# Substitutions in a nanobody against a bAvd-like domain-containing protein

The target is a bAvd-like domain-containing protein: MAQYDNLPVFKAIYDLLLEVYQRTRNVPRDLRYTLVQDLKNELLDLMVLVYQANGQREKEPLLRKSLEVFMYVRLRIRLLKDMHHLSIPQFAQLCLKTESISKQLTAWHKYSQKVANEEGKDTETKV

The starting nanobody, numbered sequentially rather than by an antibody scheme: QVQLQESGGGLVQAGGSLRLSCTTSGLDKDKYDLSWFRQAPGEEREFVGAIDGNGIQTDYADSVKGRFTISRDNAKNTFYLQMNSLKTEDTAVYYCAAYPQYVIGFAGSSYYWGQGTQVTVSS

Backbone model:
Amino acid sequence: MAQYDNLPVFKAIYDLLLEVYQRTRNVPRDLRYTLVQDLKNELLDLMVLVYQANGQREKEPLLRKSLEVFMYVRLRIRLLKDMHHLSIPQFAQLCLKTESISKQLTAWHKYSQKVANEEGKDTETKV
Amino acid sequence: QVQLQESGGGLVQAGGSLRLSCTTSGLDKDKYDLSWFRQAPGEEREFVGAIDGNGIQTDYADSVKGRFTISRDNAKNTFYLQMNSLKTEDTAVYYCAAYPQYVIGFAGSSYYWGQGTQVTVSS
């Protein structure tokens, strides 16, 4: 079993989730059970997706889904800022983490597309 | 076409002062939050301070509060970081950055970054 603690993007998502818990402790109850709960669940789902992608040969579909889930994460964090439930310094620190995660997921997904295309070409050539 | 250019970095003695400038182009200044970040060697980039698009609110990292001040000159499309009472811990590359205030058309947006200016504080 691959150790997910040694997967940099997994650790980055975990650290983001911890900071989201810290920064959202005092948001109003209606947001806590809706926007914030969805954000936390999406971060958990994202951790599972990247863990599974690390352990699978066919990574592209899991990484594609990861990028889709991460788009909601970024939008919900922006909404918290726009609704004044994150200060500018808090939002900036979260953005540094989300930019790092975005770069890692995008690069990994592009690499997985190259691998999938090369395997498809080898199959077509042999047929 | 958004461009940011830092200037004003250099070598300064501990306890001294330095003013950094960030000249912006391609920005509608009312639509971007403007920020300073810094990065010491071997460390992650960290937030220093920000001024909102309206120029009304400023925020600072705890480590620089009371020592650093952000200001704007709307006539010159420039914003500044005034750094006073500098410490050796302030040694870093300083970056100005802009973040779009609007989500529509910016889904997946990130900071626009300058190239950085070195600040070295000697004891």

Every structure and effect described here comes from computational prediction, and none is measured.

1. The first substitution is Y99L, in the binder's CDR3, where the tyrosine rests against the target's R78, F91 and C95. For this variant, we'd expect binding to be much stronger than the starting design's. The leucine keeps R78 and F91 and trades C95 for K81. Nearby, the binder's G108 gains a backbone hydrogen bond to R78 and its Y111 reaches F91, while S110 and Y111 stop packing against the target's E99. A smaller aliphatic side chain probably lets the loop settle better around F91. Y99L is carried forward.

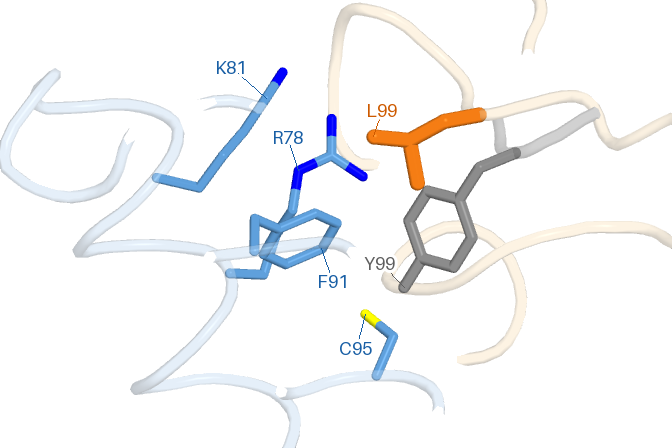
Y99L, with the old side chain in gray, the new one in orange, and the target's R78, K81, F91 and C95 in blue. Dashes in these pictures mark polar contacts in a single prediction; some don't hold up in repeat predictions, and the text doesn't count them.

2. V103R replaces a CDR3 valine that lies against the target's R78. Modelled in complex with the target, the variant looks like a far weaker binder than the best design so far, and it is dropped. It has no reliable pose from which to read contacts, but a long, positively charged side chain beside another arginine is a plausible source of both repulsion and crowding.

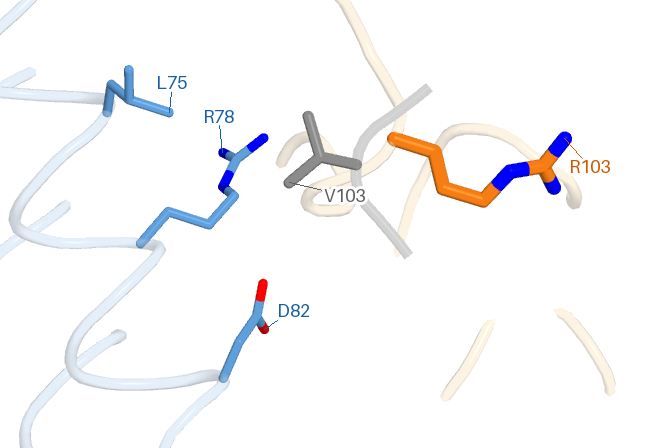
V103R with the target's L75, R78 and D82.

3. The binder is changed by D33Y and I104F. D33, in CDR1, forms a salt bridge with the target's K81, while I104, in CDR3, has no stable contact. What follows is a large predicted impairment of binding, and neither substitution is kept. The complex becomes too uncertain to interpret. Tyrosine cannot replace the charge pairing with K81, which makes D33Y the natural suspect, although the phenylalanine could also contribute.

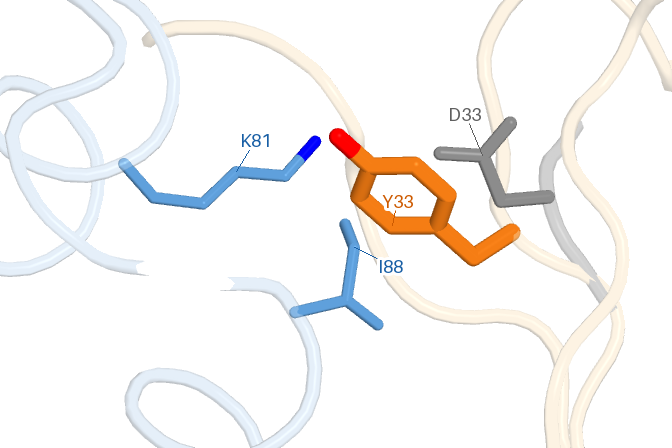
D33Y laid onto the earlier design's pose, with the target's K81 and I88.

4. Next come V103Y and S110A, both in CDR3. The valine sits against the target's R78, and the serine only grazes R78, C95 and E99. Here the prediction is that binding is sharply down, so both are set aside. No dependable pose emerges. Arginine and tyrosine are both much larger than valine, so limited room at binder position 103 would fit this step and step 2, but the loss of the serine hydroxyl may matter too.

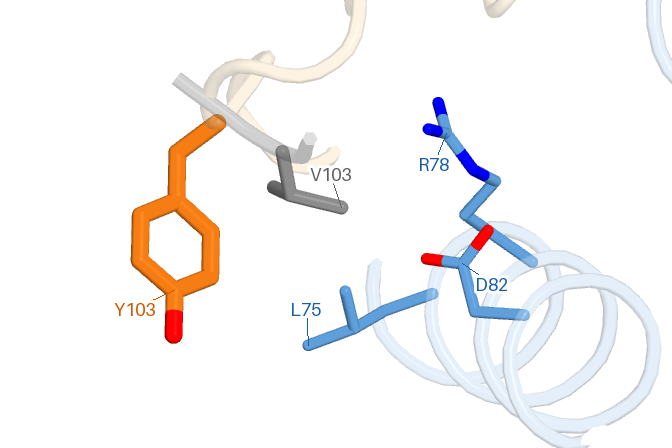
V103Y laid onto the earlier design's pose, with the target's L75, R78 and D82.

5. P100W and Y111F alter two CDR3 contacts. The binder's P100 hydrogen-bonds through its backbone to the target's R78, and Y111 lies across F91, A92 and C95. This form of the binder is predicted to grip the target far less tightly, and it is discarded. Its placement is unresolved. Tryptophan adds bulk and removes the proline's backbone restraint, which may dislodge the hydrogen bond, and we cannot separate that from the removal of the tyrosine hydroxyl.

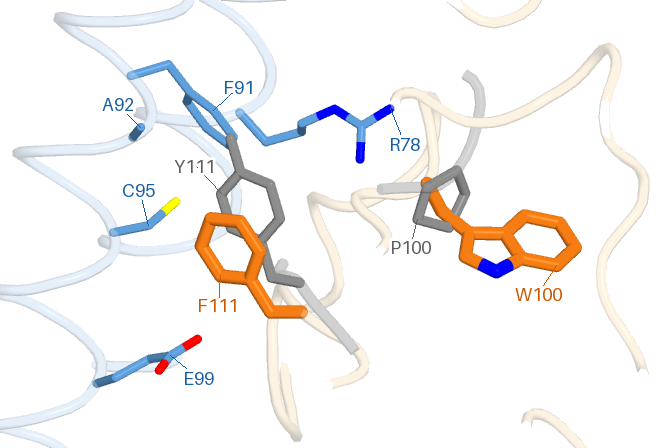
Y111F and P100W laid onto the earlier design's pose, with the target's R78, F91, A92, C95 and E99.

6. Y102D and S109P change two CDR3 residues at the margin of the interface: the tyrosine brushes the target's R78, and the serine brushes R78 and F91. We'd expect this variant to bind more strongly than the best design so far. P109 now packs against the target's R74, L75 and R78, whereas D102 still only skims R78. The binder's F106 loses its contact with the target's M71, and G108 its backbone hydrogen bond to R78. Proline may stiffen the loop while presenting a nonpolar ring to the helix, and aspartate may suit the positive charge nearby. Their contributions are not separable, and both are carried forward.

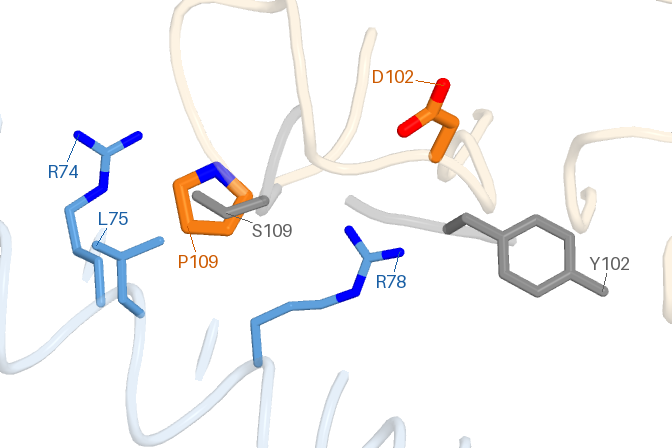
S109P and Y102D with the target's R74, L75 and R78.

7. I104F and A107N replace CDR3 residues that have no consistent contact with the target. In the modelled complex, the variant appears to be a much weaker binder, and the pair is not retained. F104 makes only glancing contact with the target's L75, and N107 with the target's S102. These contacts do not explain a loss of that size.

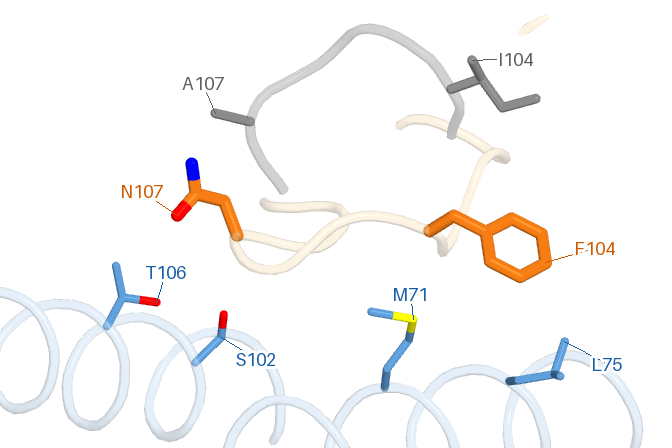
A107N and I104F, with the old binder laid onto the new pose, and the target's M71, L75, S102 and T106.

8. The binder is changed by D33Y and S110L. D33 pairs with the target's K81, and S110, in the best design so far, hydrogen-bonds to the target's E99. The predicted consequence is a severe impairment of binding, so both are dropped. Y33 settles against the target's I88 and F91, and L110 against C95 and E99. The binder's L99 shifts from R78 toward C95, and its Y111 leaves F91 for L96 and a hydrogen bond to the backbone of A92. Framework residue F37 loses A92. The new packing apparently does not make up for two lost polar interactions and the accompanying rearrangement.

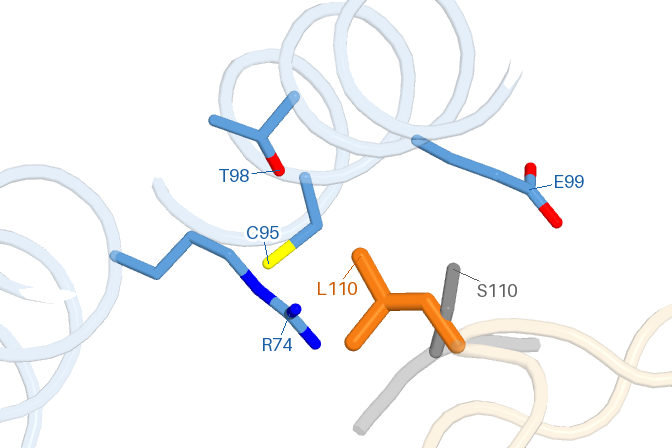
S110L, with the old binder laid onto the new pose, and the target's R74, C95, T98 and E99.

9. S110Y and Y111F change neighbors in CDR3, the serine that bonds to the target's E99 and the tyrosine that covers F91, A92 and C95. The call is that predicted binding is far down, and neither is adopted. There is no trustworthy pose. Tyrosine retains a hydroxyl at position 110 but holds it much farther from the backbone, probably out of register with the glutamate. Y111F again has a partner, so its own effect remains unknown.

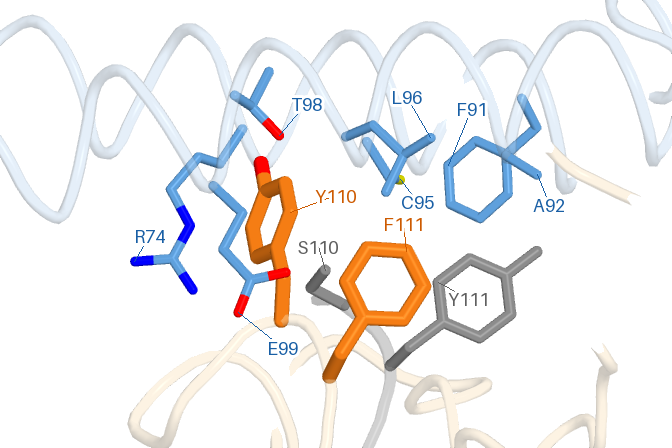
S110Y and Y111F with the target's R74, F91, A92, C95, L96, T98 and E99.

10. D59E lengthens a CDR2 residue that rests on the target's P89, and L99P replaces the binder leucine that meets R78, K81 and F91. This form is expected to hold the target much less tightly and is not kept. E59 still contacts P89, but P99 retains only a light touch on F91. The binder's D33 gains packing against I88, and S110 against C95. The contacts point toward the proline, which lacks leucine's reach and constrains the start of CDR3, though D59E is not tested separately.

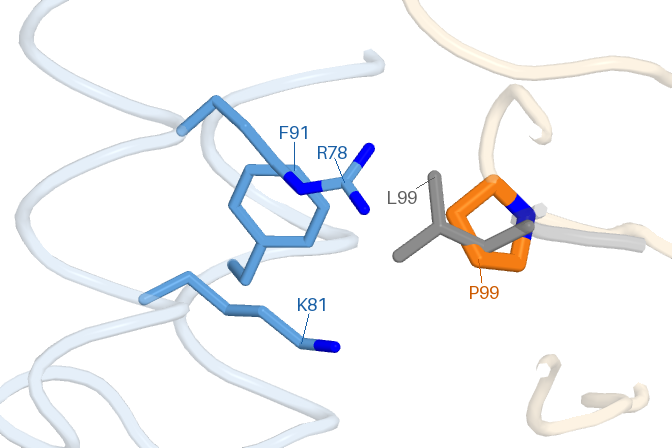
L99P with the target's R78, K81 and F91.

11. D33N turns the binder's salt-bridge partner for K81 into an amide, and F106Y adds a hydroxyl to a CDR3 residue that just grazes the target's R78. For this variant, we'd expect binding far weaker than that of the best design so far, which stands. The model cannot place it with confidence. Asparagine is nearly the same shape as aspartate, so the result suggests that the charge itself matters, provided F106Y is not responsible.

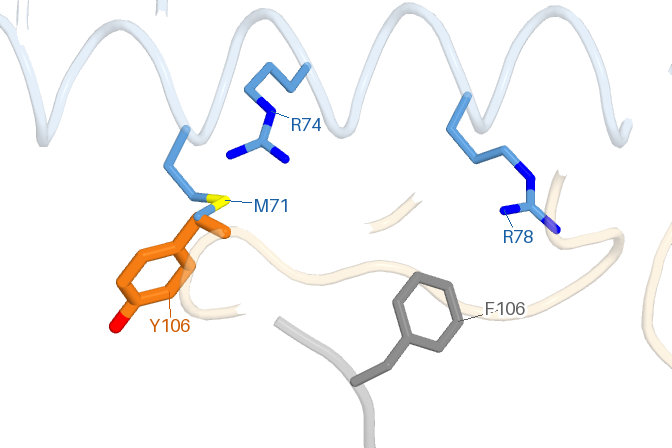
F106Y laid onto the earlier design's pose, with the target's M71, R74 and R78.

12. D33W and D102V each remove a binder carboxylate, the first paired with the target's K81 and the second in marginal contact with R78. Modelled with the target, the variant seems a much poorer binder, and it is rejected. No clear binding mode is found. Taking two negative charges away from a surface bearing lysine and arginine is probably unfavorable, and the large indole may also be hard to accommodate.

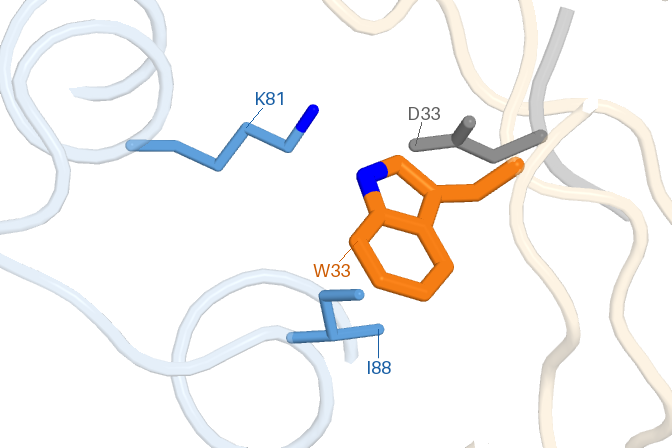
D33W laid onto the earlier design's pose, with the target's K81 and I88.

13. The binder is changed by P109A and Y111H. The proline lies against the target's R74, L75 and R78, and the tyrosine against F91, A92 and C95. What follows in the prediction is a large loss of binding, so both original residues stay. The pose is too uncertain to give contacts. Alanine is smaller and less restrained than proline, and histidine smaller and more polar than tyrosine, so either could loosen the packing of CDR3.

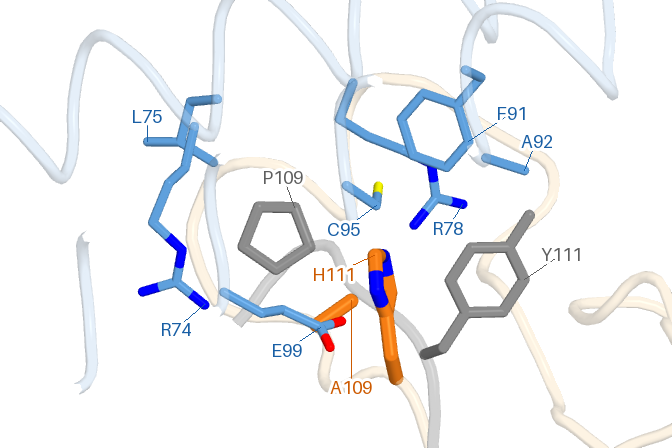
Y111H and P109A laid onto the earlier design's pose, with the target's R74, L75, R78, F91, A92, C95 and E99.

14. S110E and Y111K put charges where the binder has a hydrogen bond to the target's E99 and a ring against F91, A92 and C95. Here the call is that computed binding is steeply down, and the pair is discarded. The variant has no convincing pose. The introduced glutamate would face another carboxylate, and the lysine would bring charge to a largely nonpolar patch, so both are plausible causes.

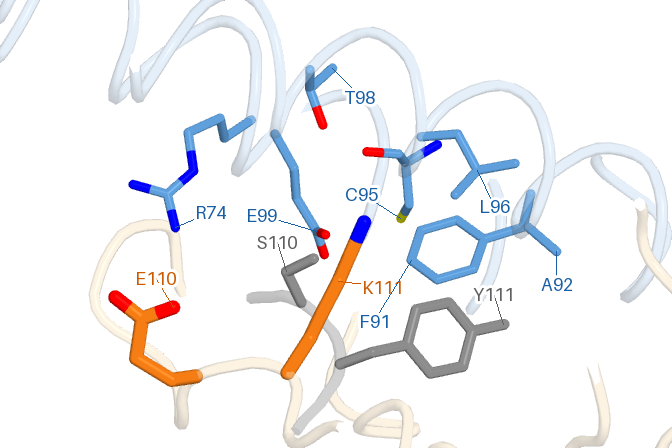
Y111K and S110E with the target's R74, F91, A92, C95, L96, T98 and E99, the variant laid onto the earlier design's pose.

15. D33E extends the binder's partner for K81 by one methylene, and L99G removes the side chain that meets the target's R78, K81 and F91. This form is predicted to grip far less tightly and is dropped. It cannot be positioned reliably. Glycine probably leaves a gap in the interface and makes the loop more mobile. Glutamate preserves the charge, but with L99G alongside we cannot tell whether its extra length is tolerated.

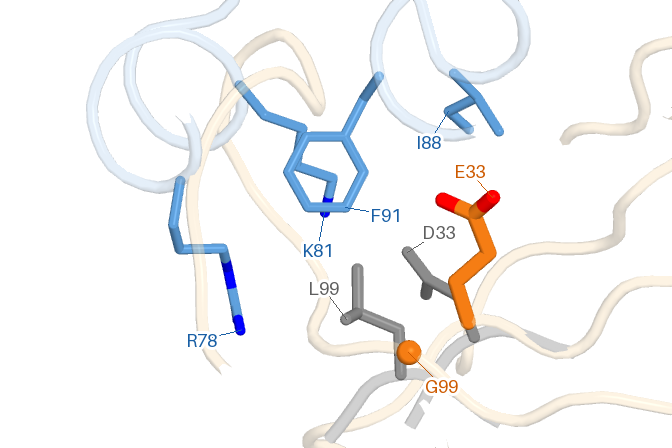
L99G and D33E laid onto the earlier design's pose, with the target's R78, K81, I88 and F91.

16. D59W and G108W introduce a tryptophan into each of CDR2 and CDR3. The aspartate lies against the target's P89, and the glycine barely reaches R74. We'd expect binding to be stronger than for the best design so far. W59 contacts both I88 and P89 of the target, while W108 only skims R78. An indole should suit that nonpolar pair better than a carboxylate does, making D59W the likelier contributor, though no variant isolates it. Both substitutions are carried forward.

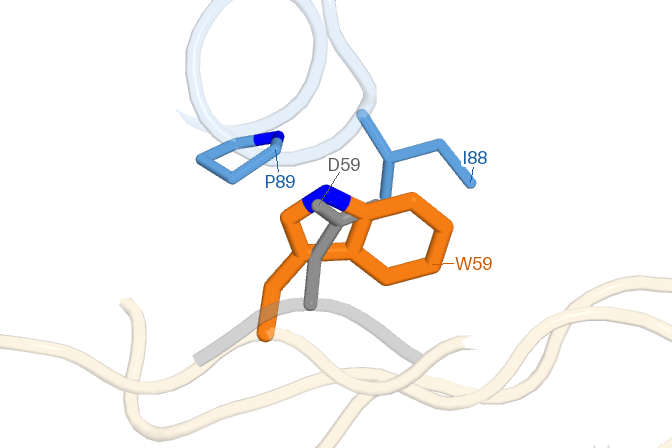
D59W with the target's I88 and P89.

17. Q57D changes a CDR2 residue with no persistent target contact, and S110L replaces the serine that hydrogen-bonds to the target's E99. In the modelled complex this looks like a far weaker binder, and neither substitution is kept. D57 likewise makes no stable contact. L110 packs against the target's R74, the hydrogen bond is gone, and the binder's P109 loses L75. Together with step 8, this suggests that leucine is a poor replacement for the small polar residue, although it has a partner substitution each time.

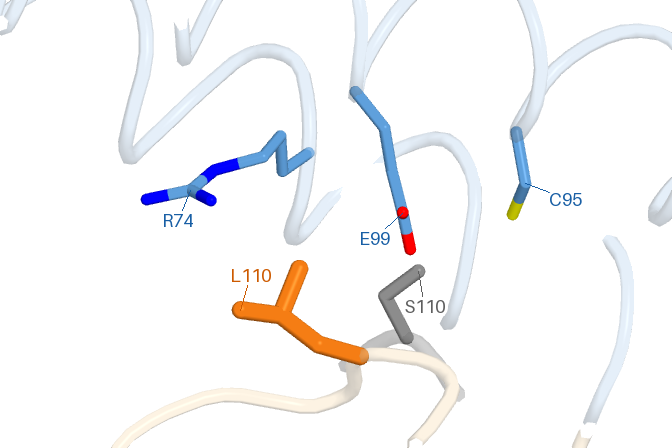
S110L with the target's R74, C95 and E99.

18. The binder is changed again by I104F and A107N, now alongside the two tryptophans. Neither original residue has a steady contact with the target. The prediction is essentially no net effect on binding, so the best design so far is unchanged. Neither new side chain engages the target consistently. The same pair was strongly unfavorable in step 7, so its effect seems to depend on the rest of the binder, in a way the contacts do not explain.

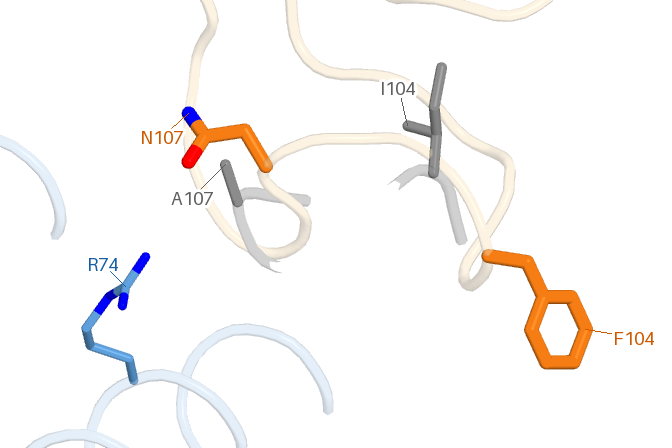
A107N and I104F with the target's R74.

The best design overall comes from step 16 and carries D59W, Y99L, Y102D, G108W and S109P. It is predicted to bind much more strongly than the starting nanobody, with moderate confidence in the modelled interface.

Its sequence is: QVQLQESGGGLVQAGGSLRLSCTTSGLDKDKYDLSWFRQAPGEEREFVGAIDGNGIQTWYADSVKGRFTISRDNAKNTFYLQMNSLKTEDTAVYYCAALPQDVIGFAWPSYYWGQGTQVTVSS

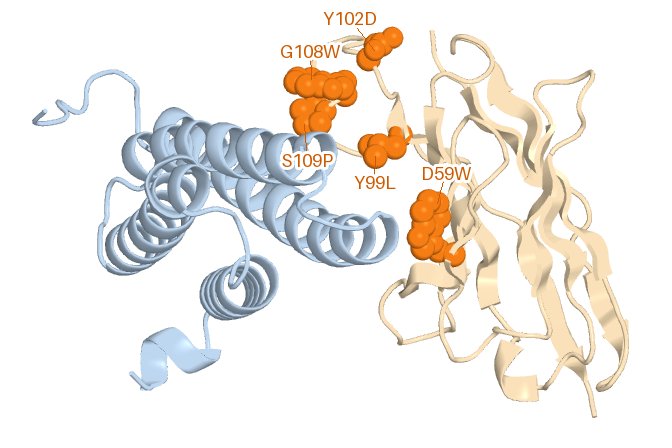
The final complex, with the target in pale blue, the binder in pale orange, and side chains that differ from the start as orange spheres.

The predictions favor a binder that covers the nonpolar face of this helical site and meets the charged residues around it. The clearest preference is at binder position 99, where leucine against the target's R78, K81 and F91 does better than tyrosine, and variants with proline or glycine fare badly. Around it, the favored design has tryptophan at 59 on the target's I88 and P89, proline at 109 on R74, L75 and R78, and tyrosine at 111 on F91, A92 and C95. The binder's framework residues F37, R45, F47 and W113, never varied here, cover the target's P89, A92 and L96 between them.

For polar contacts, the predictions favor keeping the binder's D33 for the target's K81, its P100 with the backbone hydrogen bond to R78, and its small S110 for the target's E99. D102 and W108 accompany predicted gains but make little contact themselves.

They disfavor large side chains at binder position 103, replacements for Y111, and giving up the salt bridge or the serine's hydrogen bond for more packing. Apart from Y99L and V103R, all substitutions come in pairs, so most of these individual preferences remain inferences.